Engineer: An isoleucine on a target strand lies where the first strand and last helix of a 69-residue minibinder come together. The target is an SMP-30/gluconolactonase/LRE family protein from Planctomycetota.

Target sequence: MPNGLTLWPDGGTLVVADWEHPALQTFRVEADGGLKFQDRYYGPVQIPAGQDKPGSDGMTVDDIGRLFVATHAGLQMFDPTGRPCGAITKPQTKFLSNVKFGGPDFDTVYVTSSDRIYKRKLKTKGTPHFLRAAVAATK

Starting binder: MDESDEIRTQMEELPDGSFKVYAFTPKGKPLASLLINPDGTIKILSKKKDFSLDESLKRRILAMFFVLN

The predicted pose of the binder on its target:
């Protein structure tokens, strides 16, 4: 069940989450918008003890290429080489659904969990939509 | 490439700004518990006999800690 998706900062790679499967899929985004070279660049999403599905959903990428994934284990981070850095425990016991950067300095991460929105200022930044589009266009 | 053999970690932020970190196998078997102090130093609280905190795992744990702090 493919679910969440995001792009690398340069817009050249699409990442796709599967709510039922721990593997994340990546695709090269071609100049015509076509997708090629499906791969498993990242290590698999971790599944909490006592559960059989990762619940991978919304994703975002910071400006240096770290991936953040909303999951049943909480917010999981992967480094720019696709290796897992771990999961931070959820702000509540309910599932996480999405994650995005925002705020005036674009360093605040917002996480949705059931009926609530949590935020945290991080020591990293996302890539604004207008900047990401401009970077992709100059290629 | 199958990344199923990589050690997994779960982090809990504590009220004083430290983080408790649980390390486990992909199947969920406990390997260690660690404490990251607010200054980023790591203490091993408990571990299985053959567990060691190699530089690769340490760098990835600290990368997440510093992003969160």
């Amino acid at each position: 069940m493919p679910n969440g998706l995001t792009l690398w900062p340069d817009g050249g790679t699409l990442v796709v989450a599967d709510w039922e499967h721990p593997a994340l899929q990546t695709f090269r985004v071609e100049a015509d918008g076509g997708l090629k070279f499906q791969d498993r660049y990242y290590g698999p999403v971790q599944i909490p003890a006592g559960q059989d599905k990762p619940g991978s959903d919304g994703m975002t990428v910071d400006d240096i290429g770290r991936l953040f994934v909303a999951t049943h284990a909480g917010l999981q981070m992967f480094d720019p080489t696709g290796r897992p850095c771990g999961a931070i425990t959820k702000p509540q016991t309910k599932f996480l659904s999405n994650v995005k950067f925002g705020g005036p300095d674009f360093d605040t991460v917002y996480v949705t969990s059931s009926d609530r929105i949590y935020k945290r200022k991080l020591k990293t930044k996302g890539t604004p939509h207008f900047l990401r589009a401009a970077v992709a266009a100059t290629k | 490439m199958d990344e199923s053999d990589e050690i997994r970690t779960q982090m809990e932020e504590l009220p004083d700004g430290s983080f408790k970190v649980y390390a486990f196998t992909p199947k969920g078997k406990p390997l260690a518990s660690l404490l990251i102090n607010p200054d980023g130093t790591i203490k091993i609280l408990s571990k299985k006999k053959d567990f060691s905190l190699d530089e690769s795992l340490k760098r990835r744990i600290l990368a997440m800690f510093f992003v969160l702090n």

Analyst: That is the target's Ile88. The binder's first strand pairs with the backbone on either side of it, while its second helix covers target Met77 and Cys85 through Ile88. Every structure and outcome here is computed, with no measured affinity behind it.

Engineer: Each design mutates the best binder so far, the parent sequence. What happens with E12K in the first strand, F19L in the second and M64I in the second helix?

Analyst: They are predicted to be tolerated, with no real gain, so the parent sequence stays. Lys12 grazes target Thr89, as the glutamate does. Ile64 keeps most of methionine's hydrophobic contacts but loses target Ala87, and binder positions 11 and 19 stop packing on target Ile88. That packing seems to have some slack.

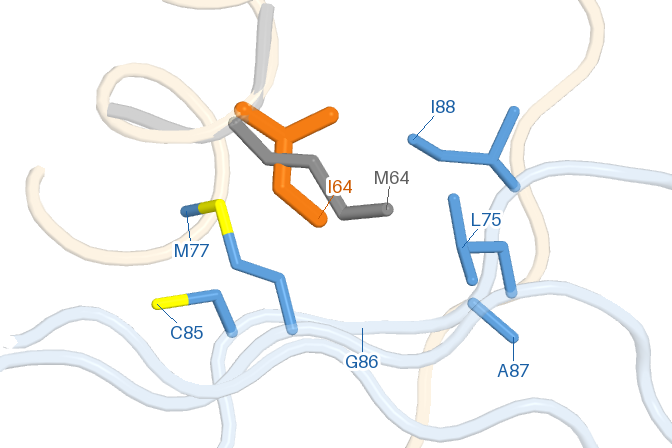
M64I beside target Met77 and Cys85 through Ile88, with the old side chain gray, the new one orange and target residues blue. Only one of the repeated predictions is pictured each time, with dashes for its possible hydrogen bonds; a bond that most other predictions lack is treated as absent in the text.

Engineer: What about E13R in the first strand with L68I near the binder's C-terminus?

Analyst: This design is less likely to bind, by the model, and is set aside. Glu13's salt bridge with target Arg120 gives way to two positive charges side by side. Ile68 still packs on target Ile88 but loses leucine's packing and hydrogen bond with Arg120. Either loss could be responsible.

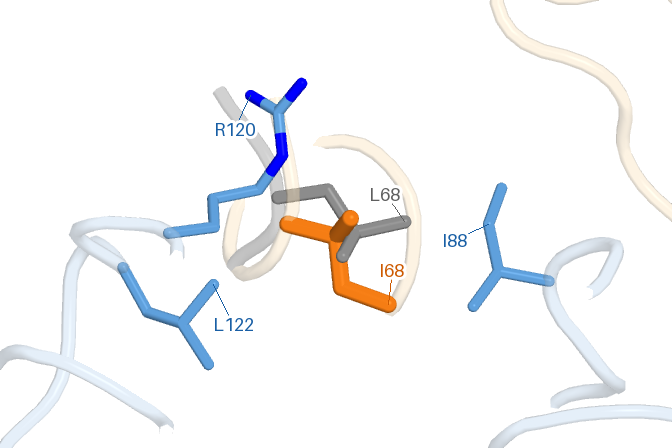
L68I with target Ile88, Arg120 and Leu122.

Engineer: And F24Y in the second strand with M64F?

Analyst: The pair is predicted to be severely damaging, leaving no reliable pose from which to read new contacts. In the parent sequence, Phe24 only brushes target Gln46, while Met64 covers the hydrophobic patch. One mutation adds a hydroxyl and the other a rigid ring, and this design cannot separate their effects.

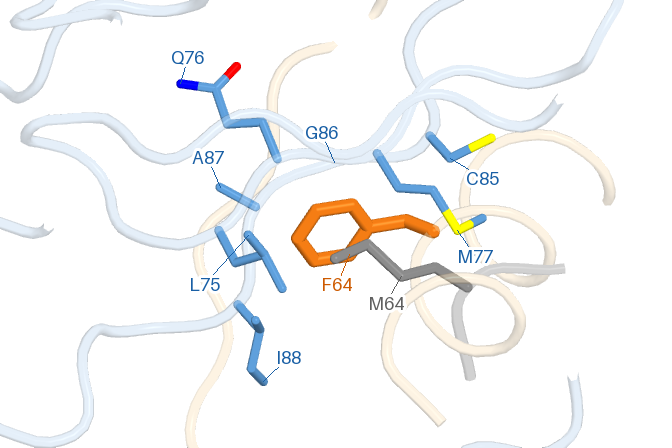
M64F overlaid on the parent's pose, near target Met77 and Cys85 through Ile88.

Engineer: How do R60S and F66P, both in the second helix, fare?

Analyst: By the model, binding becomes far less likely, and the binder cannot be placed with confidence. Arg60 normally lies against target Arg83 and Cys85 and hydrogen-bonds to the Pro84 backbone, a reach serine probably lacks. Phe66 hardly meets the target, but proline could disrupt the helix.

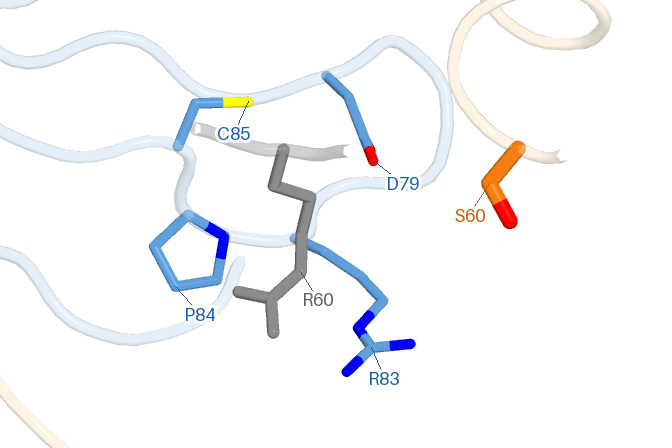
R60S overlaid on the parent's pose, near target Arg83, Pro84 and Cys85.

Engineer: Take T9Q and E13H in the first strand, together with L68Q.

Analyst: These are predicted to be highly damaging, and the pose is uncertain. Thr9 pairs with target Ala87 and hydrogen-bonds to the Cys85 backbone, which a longer glutamine may not manage. Histidine removes the negative charge facing target Arg120, and Gln68 puts a polar group where leucine packs on target Ile88.

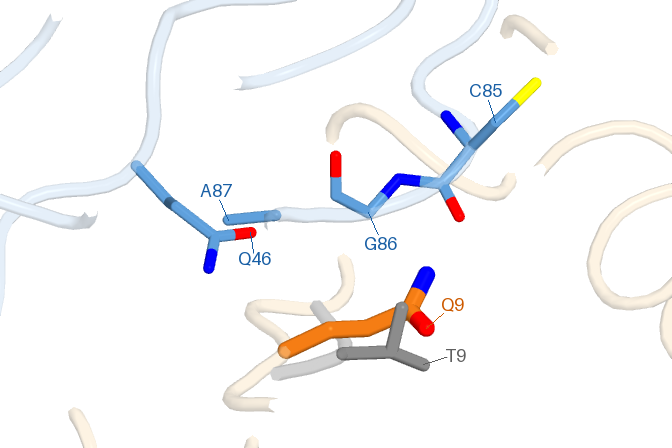
T9Q overlaid on the parent's pose, near target Gln46, Cys85 and Ala87.

Engineer: What does the model make of E12F in the first strand and I61M in the second helix?

Analyst: It finds the design much less likely to bind, with no dependable pose. Glu12 only skims target Ile88 and Thr89, and Ile61 only skims target Cys85, so the contacts don't explain a drop this large.

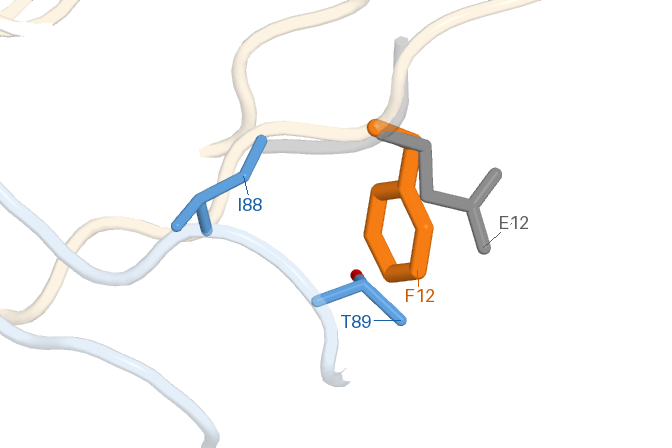
E12F overlaid on the parent's pose, beside target Ile88 and Thr89.

Engineer: Suppose we combine M11F in the first strand, G28N in a loop and M64F.

Analyst: The combination is predicted to be advantageous and becomes the parent sequence. Phe11 keeps the backbone pairing with target Ala87 and Thr89 and extends its packing from Ile88 to Gly86 and Ala87. Phe64 covers the same patch as methionine. Asn28, where glycine made no lasting contact, hydrogen-bonds to the target's Ile47 backbone and rests on Ala49. Binder Gln10 loses its bond to target Gln46, and binder Phe19 leaves Ile88.

Flat rings plausibly suit a surface left open by glycine and alanine, though no single mutation can take the credit. M64F evidently can fit, so its earlier failure may reflect F24Y or the different neighbours.

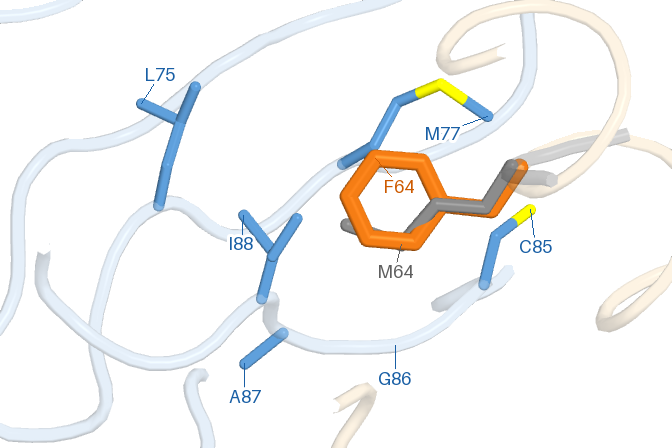
M64F against target Leu75, Met77 and Cys85 through Ile88.

Engineer: From there, what do F11L, R60V and F64Y do?

Analyst: They make binding far less likely, by the model, and no trustworthy pose emerges. Leucine offers less surface than Phe11 to target Gly86 through Ile88, valine cannot make Arg60's side-chain hydrogen bond, and Tyr64 brings a hydroxyl to a hydrophobic patch. Any of these could contribute.

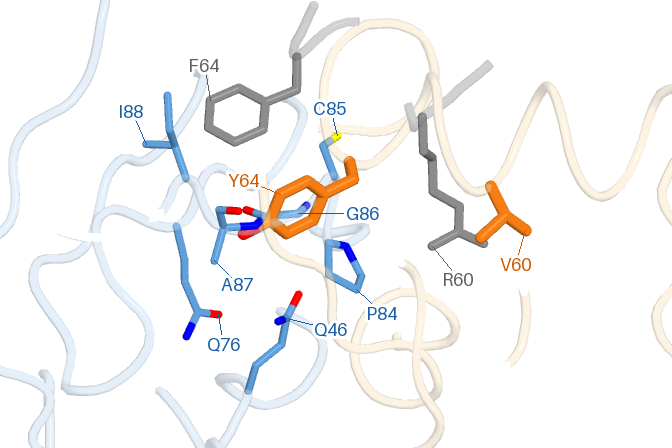
F64Y and R60V overlaid on the parent's pose, near target Pro84 through Ile88.

Engineer: How about R8L and F11N in the first strand, with V67I in the second helix?

Analyst: Heavy damage is predicted, and the placement is unreliable. Arg8 packs on target Gln46, and Phe11's ring gives way to a small polar group. Val67 sits among the target's Arg66, Phe68, Met77 and Leu122, where even an extra carbon might crowd.

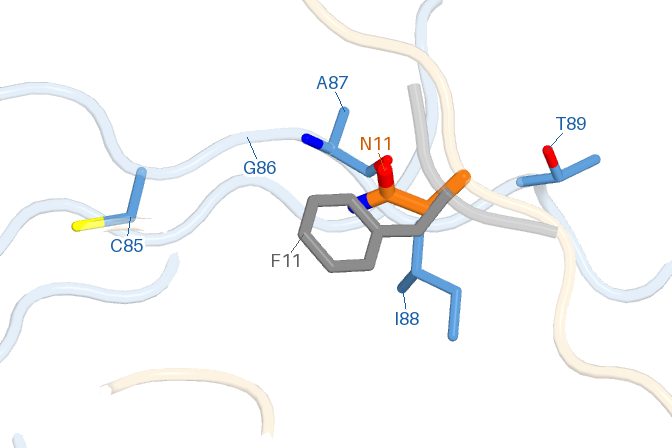
F11N overlaid on the parent's pose, beside target Cys85 through Thr89.

Engineer: And E6H in the first helix, E12P, and R59H in the second helix?

Analyst: That design is much less likely to bind, by the model, and has no clear pose. Glu6 rests on target Pro84, while Arg59 sits near the like-charged target Arg83. Glu12 has little contact, but proline there could distort the strand that pairs with the target.

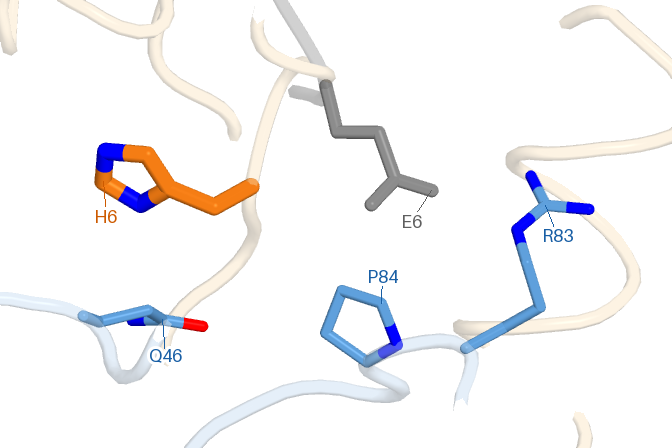
E6H overlaid on the parent's pose, near target Gln46, Arg83 and Pro84.

Engineer: What comes of T9I and Q10N in the first strand, plus V67D?

Analyst: The set is predicted to be very damaging, with the binder's position unresolved. Isoleucine lacks Thr9's hydroxyl, and asparagine may be too short for Gln10's bonds to target Thr89 and the Ala73 backbone. Asp67 would put a charge against target Phe68, Met77 and Leu122, which is probably costly.

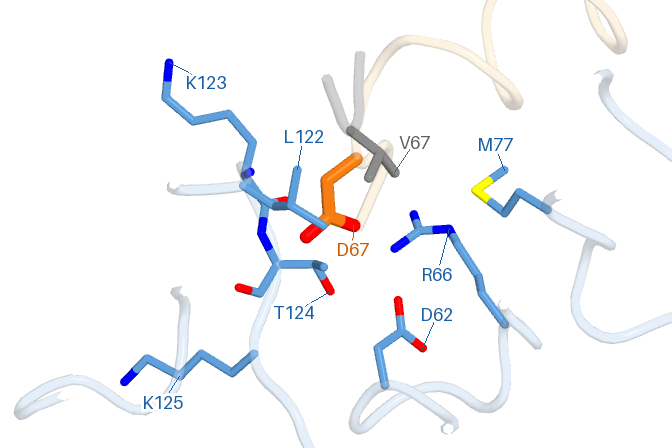
V67D overlaid on the parent's pose, near target Arg66, Met77, Leu122 and Lys123.

Engineer: Consider E6G, R8Q and E12D.

Analyst: This design is more likely to bind, by the model, and takes over as the parent sequence. Gly6 gives up the contact with target Pro84, while Gln8 packs on target Gln46 as arginine does. Asp12 hydrogen-bonds to target Thr89, which glutamate only grazes. Binder Gln10 also regains its bond to Gln46 and adds one to the target's Ala87 backbone. The richer bonding along the strand may explain the gain.

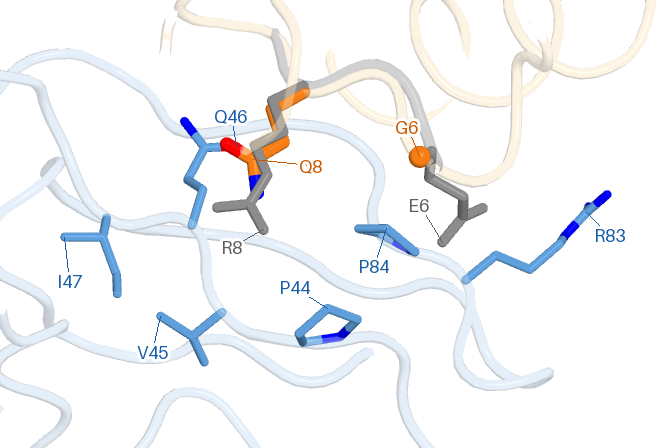
R8Q and E6G near target Gln46, Arg83 and Pro84.

Engineer: What about E13F, with S56Q in the second helix and N69I at the C-terminus?

Analyst: They are predicted to be strongly damaging. Phe13 packs on target Ile88 and Arg120, but the salt bridge is gone. Gln56 loses serine's faint contact with target Arg83, and position 69 loses its backbone hydrogen bond to target Lys123. Binder Gln10, Arg60 and Leu68 shed contacts too. The new packing apparently cannot offset these losses.

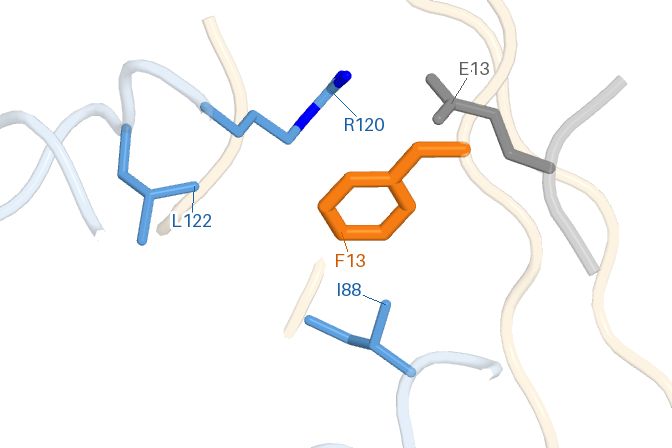
E13F with target Ile88, Arg120 and Leu122.

Engineer: How do M1G at the N-terminus and F66R in the second helix turn out?

Analyst: The pair is predicted to be advantageous and is carried into the parent sequence. Position 1 stays off the target, and the binder's Arg66 just brushes target Lys123, like the phenylalanine before it. The contacts leave this gain unexplained.

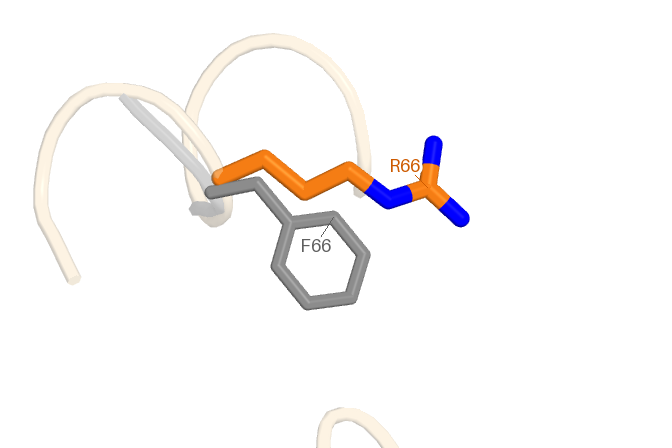
F66R, with no target residue close enough to draw.

Engineer: And S33T in the third strand with E55K in the second helix?

Analyst: Both together are predicted to be tolerated, and the parent sequence is unchanged. Neither position holds a contact with the target before or after, which may be why even a charge reversal makes little difference.

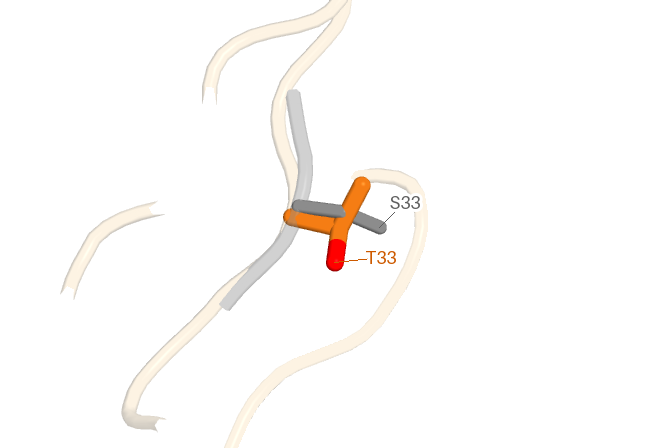
S33T, with no target residue near enough to show.

Engineer: What happens with D5E in the first helix, L53N in a loop and S56D?

Analyst: Binding is far less likely, by the model, so these are not kept. Positions 5 and 53 stay clear of the target, and Asp56 loses a slight contact with target Arg83. Elsewhere, binder Asn28 and Arg60 lose their bonds to the target's Ile47 and Pro84 backbones, and Arg60 comes off Arg83. The effect looks indirect, perhaps through a shift in the binder's fold.

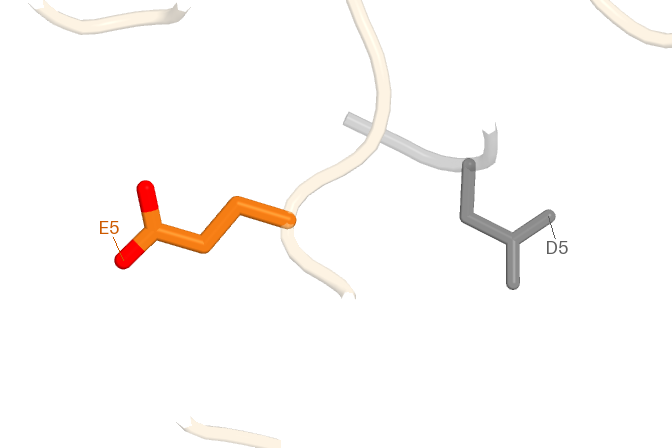
D5E, with the old binder laid onto the new pose and no target residue close enough to draw.

Engineer: Which design comes out best overall?

Analyst: The one carrying M1G, E6G, R8Q, M11F, E12D, G28N, M64F and F66R. By the model, it is far more likely to bind than the starting binder, and its interface is confidently predicted.

Final binder: GDESDGIQTQFDELPDGSFKVYAFTPKNKPLASLLINPDGTIKILSKKKDFSLDESLKRRILAFFRVLN

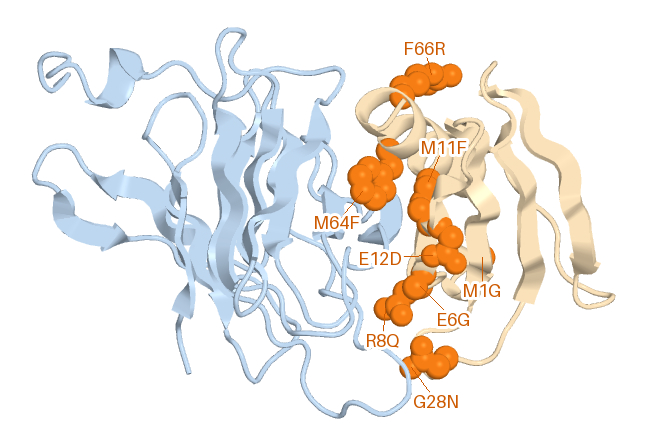
The whole final complex, with the target pale blue, the binder pale orange and side chains that differ from the start as orange spheres.

Engineer: So what does this target want from a binder?

Analyst: The predictions favor a strand that pairs with target Ala87 and Thr89 through binder Thr9 and Phe11, with Gln10 and Asp12 adding side-chain hydrogen bonds. They favor hydrophobic cover over target Met77 and Gly86 through Ile88, here from Phe11 and Phe64, flanked by a compact Val67 and by Leu68. At the rim, they favor binder Glu13 opposite target Arg120, a long Arg60 reaching the target's Pro84 backbone, and Asn28 bonding to its Ile47 backbone.

They disfavor designs that remove the charge at position 13, shorten Arg60, put polar groups at 11, 64, 67 or 68, or place proline in the pairing strand or second helix. Because mutations came in groups, these are leanings rather than rules for single positions, and even residues away from the interface may matter.